Fitting a nanobody to the sheet face of proteasome assembly chaperone 4

An exposed β-sheet poses a problem of mixed chemistry. On the face considered here, aromatic and aliphatic side chains lie beside asparagine and glutamine, with loops along the border. A binder has to cover the nonpolar surface without crowding it, while leaving the polar groups access to water or a hydrogen-bonding partner. The target is proteasome assembly chaperone 4 from Hymenoptera, possibly a single domain of it, and the binder is a nanobody of 118 residues. Every structure and binding effect described here is computed, and nothing has been measured.

Target sequence: MMVNTAEKKSEVELLPCNFKFHNFIVKIGDTNINCQIIRMEDSLYLWIGDSVNGSMEDLSFALTSSFEKQPIATKIMGSIANATSTNMAKRLSMKFGKAIYVSFNITPNNIILPGIEKRIQEEFKTHADLLSF

Starting nanobody: EVQLQESGGGLVQAGGSLRLSCAASGSTFRILNAGWYRQAPGKQREVVAVIFPGGIKLYVDSVKGRFTISRDNAKNTVYLQMNSLKPEDTAVYYCNVHVLTTGIVEEWGKGTLVTVSS

This is the structural model for those sequences.
């Protein structure tokens, strides 16, 4: 039996707060990847993973600096050797001019990673309110 | 399929403390993020605290420094430690989670009443 969350999400979005949750699935071949974009007061939070696997302990942060032409990024949690979330946060922060947290909790490859990023950019285009802050 | 049960509410004097618990149960799931919201009589529901994957915690300004959100993933339980309680904290407190099943699903608890007397 599937989900009855749409009505409850509508009720939450009427609260006097700046949090907005946008959930979607990215299909790449036969692989389904769960994604959540959260608009917070001053930043975006992006979670990428699956329902049964992967760590929830990866987290990177990036922001665009007026002092540097490139975004500044750092790993907050997880292995520094795994730069996937850090590099994604840099690219998205540069693209959208926003402070962005990224938690990336699947094994990347040359097909999945670009596919996820392409879809995330499409979601921001079709849901521009996620960037209204 | 995931159900939430809040507990730990009650009557407490101003300056006192309470710890709210939100236990999640159901078939195979993982808690992605969790939060506590409250609704005072005659007011709209407002966010109190949220905890995200990776350990980021956010609080509304009126509770910052007094309330602490935490989670125990082994028990699928989310907590709100409320210290230095004030009468204006009186409300029904609701647990909210986004859980991973086959997709991401939002669930709400039924609420637990906190009454702070002066």
């Amino acid at each position: 039996m599937m989900v009855n969350t749409a009505e409850k999400k509508s009720e939450v979005e009427l609260l006097p707060c700046n949090f907005k949750f946008h959930n979607f699935i990215v299909k790449i071949g036969d692989t389904n990847i769960n994604c959540q974009i959260i608009r917070m007061e001053d930043s975006l939070y992006l979670w990428i993973g699956d329902s049964v696997n992967g760590s929830m302990e990866d987290l990177s942060f990036a922001l665009t600096s007026s002092f540097e032409k490139q975004p500044i990024a750092t790993k907050i949690m997880g292995s520094i050797a795994n730069a996937t979330s850090t590099n994604m946060a840099k690219r998205l922060s540069m693209k959208f001019g926003k402070a962005i947290y990224v938690s990336f909790n699947i094994t990347p490859n040359n097909i999945i990673l670009p596919g996820i990023e392409k879809r995330i950019q499409e979601e921001f285009k079709t849901h521009a309110d996620l960037l209204s802050f | 399929e995931v159900q939430l049960q809040e507990s730990g509410g009650g009557l407490v004097q101003a300056g006192g403390s309470l710890r709210l618990s939100c236990a999640a149960s159901g078939s195979t799931f993982r808690i992605l993020n969790a939060g506590w919201y409250r609704q005072a009589p005659g007011k709209q529901r407002e966010v109190v605290a949220v905890i995200f994957p990776g350990g980021i915690k956010l609080y509304v300004d009126s509770v910052k420094g007094r309330f602490t959100i935490s989670r125990d993933n082994a028990k699928n339980t989310v907590y709100l430690q409320m210290n230095s309680l004030k009468p204006e904290d009186t409300a029904v407190y609701y647990c909210n989670v986004h859980v991973l099943t086959t997709g991401i699903v939002e669930e709400w608890g039924k609420g637990t009443l906190v009454t702070v007397s002066s």

Residues are numbered sequentially along each chain, not by an antibody scheme. In the starting model, the nanobody's CDR1 meets target Q36, W47 and M56. CDR2 covers target F19, I38, M40 and Y45, and CDR3 lies over target F21, N23 and N34. Each round changes the best design so far, initially the starting nanobody, and every change is to the binder.

1. With G103→T and I104→K in CDR3, predicted affinity decreases sharply. Originally G103 grazes target N34, and I104 rests against target N23 and N34. The variant has no reliable pose. Threonine may restrict a backbone that glycine leaves flexible, and lysine puts a charge where a hydrocarbon was packed, but their effects cannot be separated. Both changes are dropped.

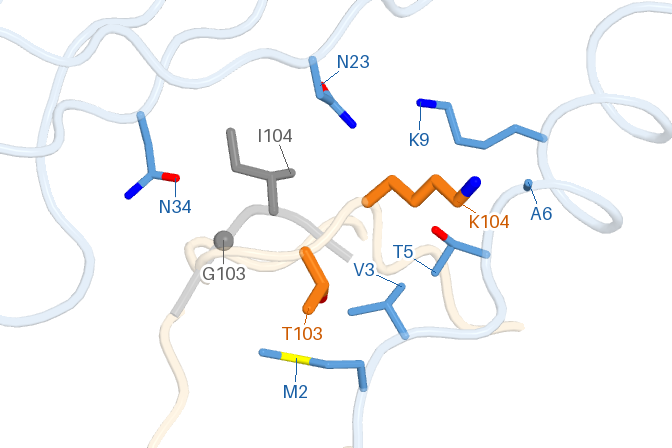
G103→T and I104→K, laid onto the earlier pose near target N23 and N34, with old side chains gray, new ones orange and target residues blue. Each close-up shows one of several predicted models, with close polar atoms joined by dashes; the description keeps to bonds found in a majority of the models.

2. I31→Y in CDR1 scores far below the starting design and is discarded. The isoleucine makes only glancing contact with target M56, yet with tyrosine the complex cannot be modelled with confidence. So small a contact does not explain the loss. The larger ring may crowd the interface or disturb the loop.

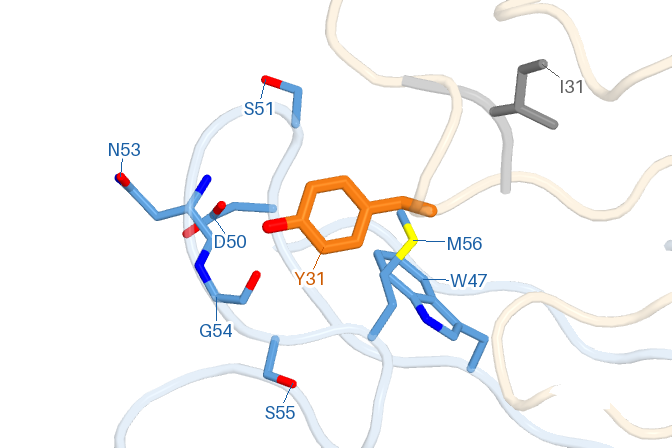
I31→Y, laid onto the earlier pose near target W47, S51 and M56.

3. G54→S in CDR2, together with G103→D in CDR3, is expected to hurt. Binder G54 sits at the fringe of target Y45, M56, L59 and M77, while G103 brushes target N34. The new placement is uncertain. A hydroxyl may be a poor match for that largely nonpolar cluster, or aspartate may unsettle CDR3. Neither change is kept.

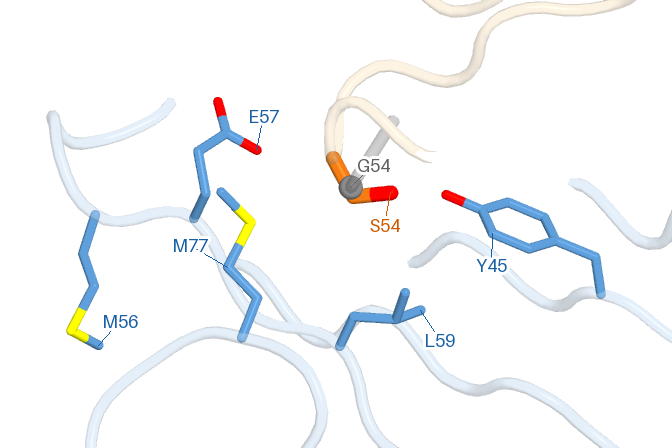
G54→S beside target Y45, M56, L59 and M77.

4. Predicted affinity decreases steeply with I31→H in CDR1. As with tyrosine, a light touch on target M56 gives way to an unresolved pose. Two rings of different size and polarity have now fared alike, which suggests that the compact aliphatic side chain matters to the shape of this loop. I31 stays.

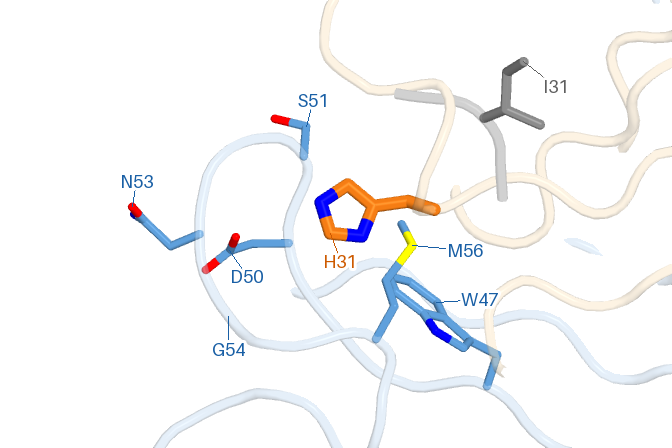
I31→H, laid onto the earlier pose near target W47, D50 and M56.

5. V105→Y in CDR3 leaves predicted affinity essentially unchanged. Neither valine nor tyrosine holds a steady contact with the target, so the extra aromatic surface apparently finds nothing to cover. The starting design remains the best design so far.

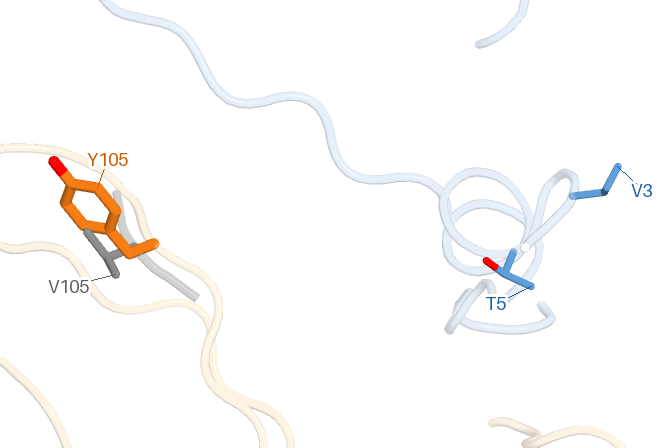
V105→Y with target V3 and T5.

6. The combination of L32→N in CDR1 and G103→D in CDR3 is expected to hurt badly. L32 is nestled against target Q36, W47 and M56, whereas G103 only skims target N34. No dependable pose emerges after the changes. Asparagine is close to leucine in size, but its amide is probably a poor partner for tryptophan and methionine. The aspartate may also contribute, and the pair is set aside.

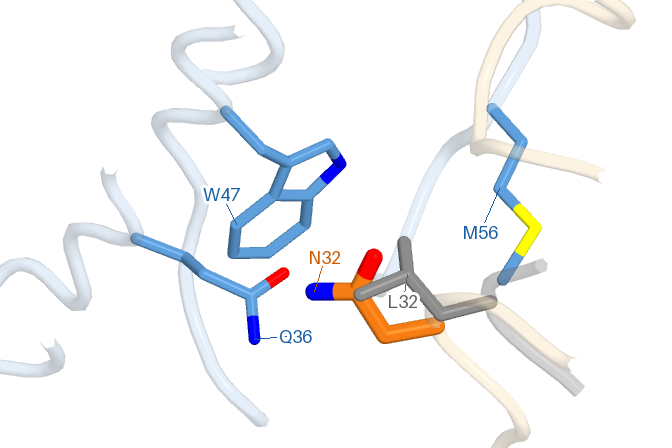
L32→N beside target Q36, W47 and M56.

7. F52→Q in CDR2 with I104→L in CDR3 scores far below the best design so far. F52 covers target I38, M40 and Y45, and I104 lies on target N23 and N34. The variant's contacts cannot be assigned. Placing an amide over a hydrophobic patch is a plausible cause, although the shifted branch point of leucine could matter too. Both original residues stay.

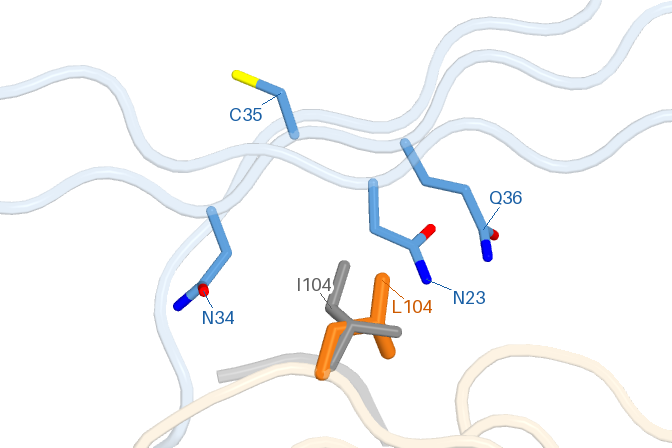
I104→L, laid onto the earlier pose near target N23, N34 and Q36.

8. When L32→F in CDR1 accompanies F52→L in CDR2, predicted affinity decreases greatly. The changes add bulk against target Q36, W47 and M56 and remove it over target I38, M40 and Y45, and the model no longer settles on a pose. Both positions remain nonpolar, so shape is the likely issue, but this round cannot say at which one. The variant is dropped.

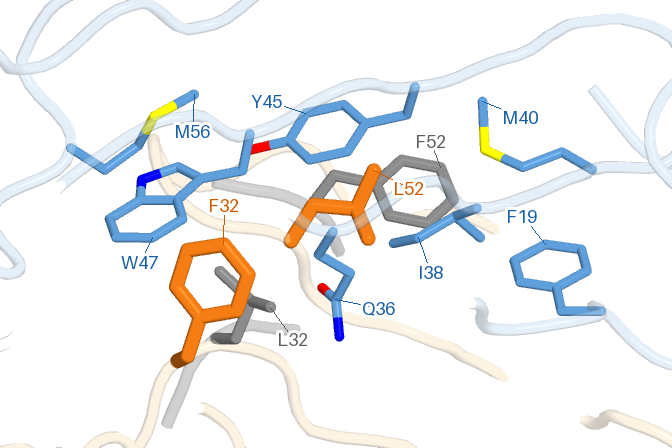
L32→F and F52→L among target Q36, I38, M40, Y45, W47 and M56.

9. F52→V and I56→Y, both in CDR2, score below the best design so far. Of the phenylalanine's partners, target I38, M40 and Y45, valine keeps only Y45. Binder I56 lies against target Y45, L59 and Y101, but its replacement meets only Y101. The pose shifts, and binder L100 leaves target W47. Valine may be too short and tyrosine too bulky to preserve the fit, and neither is retained.

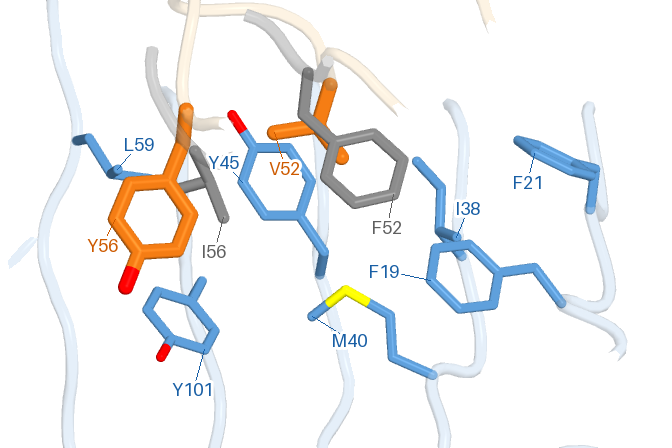
F52→V and I56→Y near target I38, M40, Y45, L59 and Y101.

10. A large decrease in predicted affinity follows F52→R in CDR2 and T102→Y in CDR3. F52 is the cover for target I38, M40 and Y45, while T102 scarcely reaches target N34. The variant cannot be placed reliably. Burying a charge on a nonpolar patch is generally costly, which makes arginine a suspect without clearing tyrosine. The pair is discarded.

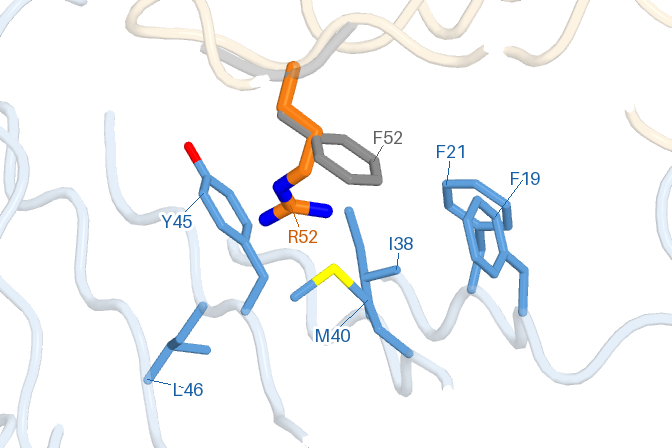
F52→R, laid onto the earlier pose near target I38, M40 and Y45.

11. L32→I in CDR1 scores about level with the best design so far. Leucine touches target Q36, W47 and M56, and isoleucine keeps only W47. An aliphatic group of this size against the tryptophan thus seems to supply much of what the position needs. With no advantage from the change, L32 remains.

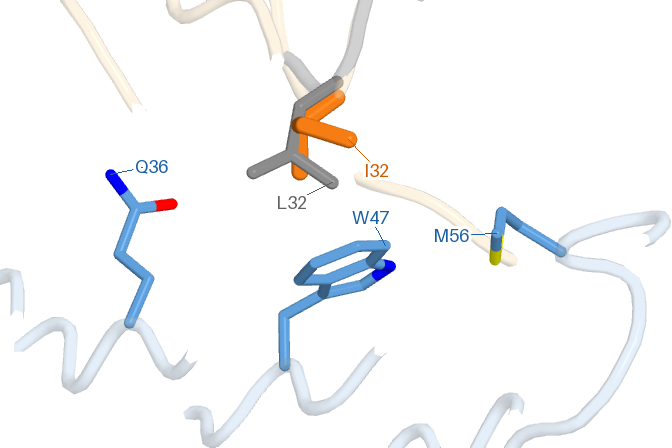
L32→I beside target Q36, W47 and M56.

12. On its own, I104→F in CDR3 is expected to hurt. Isoleucine packs against target N23 and N34, whereas phenylalanine yields no trustworthy pose. The ring may fit poorly over these amides. Every variant at this position has scored below isoleucine, though only this one tests it alone, and I104 is kept.

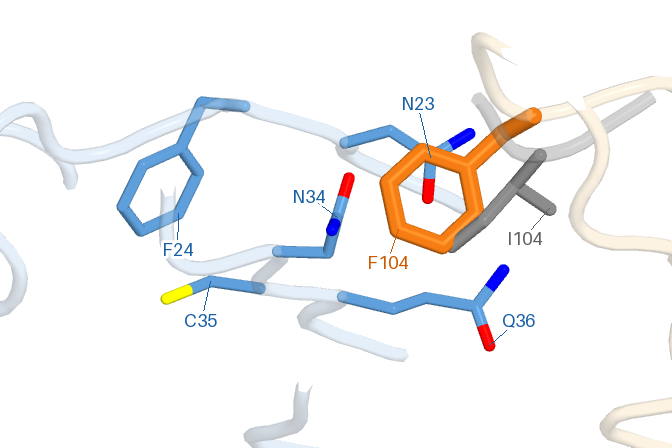
I104→F near target N23, N34 and Q36.

13. With N33→S in CDR1 and H98→F in CDR3, predicted affinity increases. Serine preserves the hydrogen bond that asparagine makes to target Q36. Phenylalanine gives up the histidine's bond to Q36, keeps its packing on target F21 and also reaches target N23. Elsewhere, binder R30 moves its packing from target M56 to target G54, binder P53 loses its backbone hydrogen bond to target Y45, and binder L100 loses target W47. A more hydrophobic ring against F21 may outweigh these losses, but the smaller serine could share the credit. This variant becomes the best design so far.

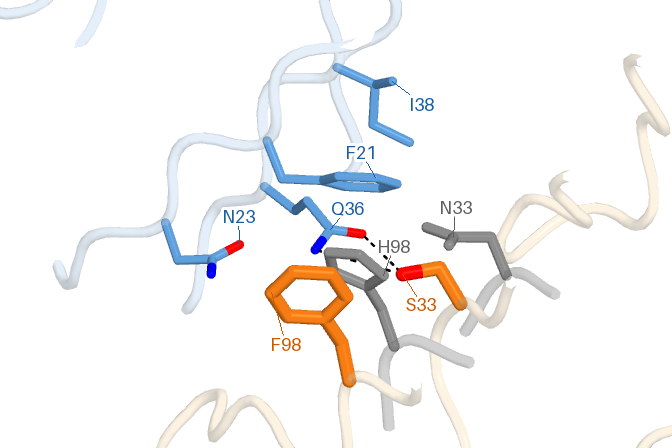
N33→S and H98→F beside target F21, N23 and Q36.

14. F52→L in CDR2 scores above the design from round 13 and is carried forward. Leucine holds target I38 and Y45 while releasing target M40. Binder S33 now touches target F21, binder P53 regains its backbone hydrogen bond to Y45, and binder L100 returns to target W47. The smaller side chain seems to let its neighbours seat more closely. The same change was part of round 8, though with a partner change and a different background.

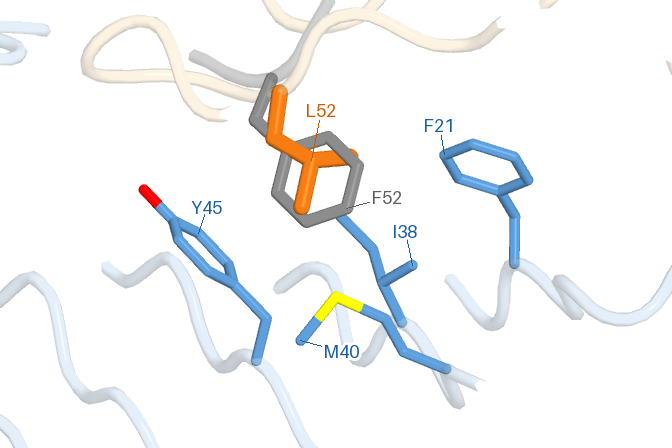
F52→L beside target F21, I38, M40 and Y45.

15. L32→F in CDR1, now made alone, is expected to hurt severely and is dropped. The leucine's packing on target Q36, W47 and M56 is replaced by an uncertain pose. Since isoleucine was tolerated here, the ring is probably too large for the space. This also makes L32→F the likelier cause of the decrease in round 8.

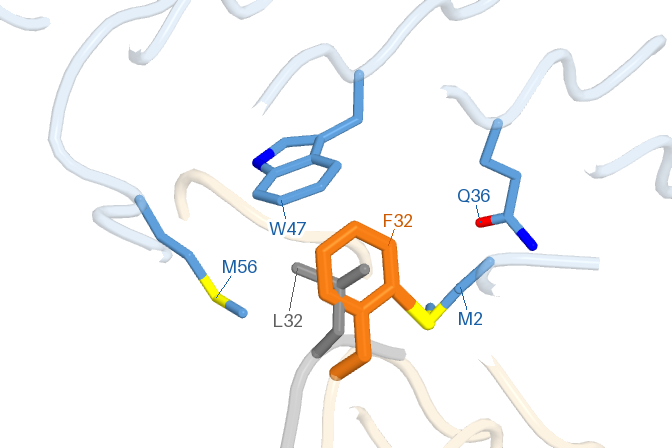
L32→F near target Q36, W47 and M56.

16. L52→I and L58→I in CDR2 make little difference to predicted affinity. Position 52 still meets target I38 and Y45, and position 58 still meets target F19 and M40. These patches appear to accept either branching pattern at this size. The best design so far keeps its leucines.

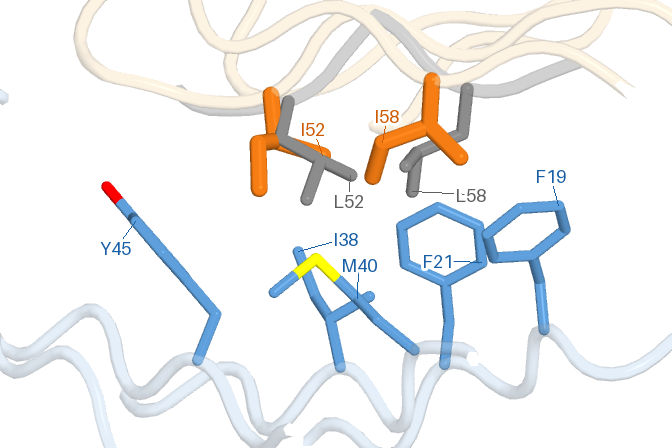
L52→I and L58→I over target F19, I38, M40 and Y45.

17. Together, G54→V and I56→M in CDR2 are expected to help, and both are kept. Binder G54 only borders target Y45, M56 and M77, whereas valine packs against target M56, D58, L59 and M77. The new methionine keeps the isoleucine's contacts with target Y45 and Y101 and exchanges target L59 for M40. Binder P53 loses contact with target M56. Valine plausibly fills a mostly nonpolar gap, unlike the serine of round 3, while the flexible methionine covers the M40 released in round 14. Their separate contributions are unknown.

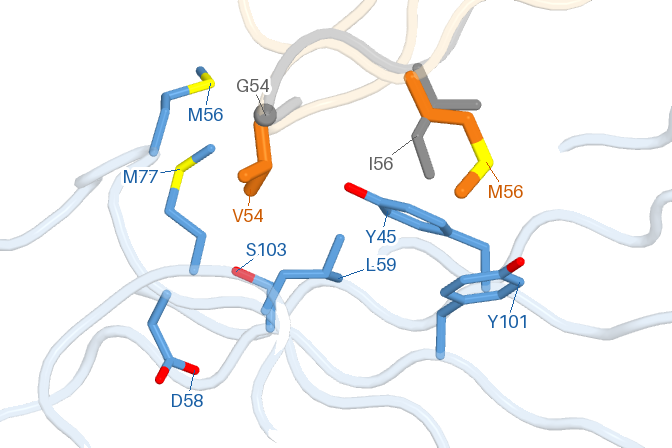
G54→V and I56→M among target Y45, M56, D58, L59, M77 and Y101.

The design from round 17 is the best overall. It carries N33→S, F52→L, G54→V, I56→M and H98→F, scores far above the starting nanobody, and has a confidently predicted interface.

Final nanobody: EVQLQESGGGLVQAGGSLRLSCAASGSTFRILSAGWYRQAPGKQREVVAVILPVGMKLYVDSVKGRFTISRDNAKNTVYLQMNSLKPEDTAVYYCNVFVLTTGIVEEWGKGTLVTVSS

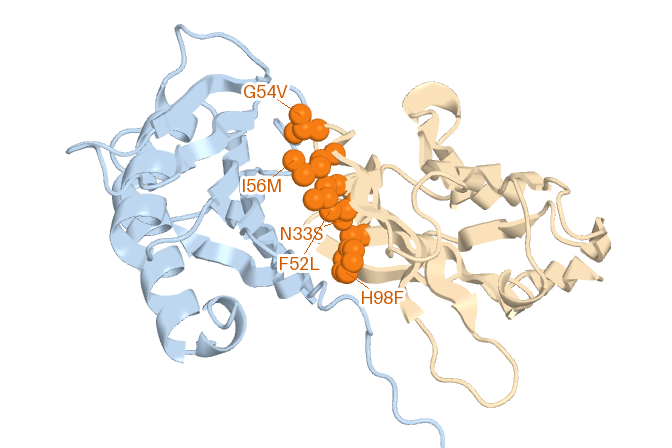
The final complex, with the target pale blue, the binder pale orange and the side chains that differ from the start as orange spheres.

The predictions favor a binder that covers this face with closely fitted, mostly aliphatic side chains. In CDR2, that means leucine or isoleucine at 52 over target I38 and Y45, and at 58 over target F19 and M40. As a pair, valine at 54 and methionine at 56 extend the cover to target L59, M77, M40 and Y101. In CDR1, position 32 suits leucine or isoleucine against target W47. In CDR3, the favored residues are phenylalanine at 98 on target F21, paired with serine at 33, and isoleucine at 104 on target N23 and N34.

The modelled hydrogen bonds run from binder S33 to target Q36, from the binder P53 backbone to target Y45, and from binder R30 to the backbone of target G54. Binder V47 and V50 on target F19, and L100 on target N34 and S51, complete the interface, though none of these was varied.

The clearest things to avoid are aromatic rings at binder positions 31, 32 and 104. Polar or charged residues at 32, 52, 54 and 104, and replacements for G103, also look unfavorable, but were tried only in pairs. Across this face, the predictions favor nonpolar side chains sized to the space available over added bulk.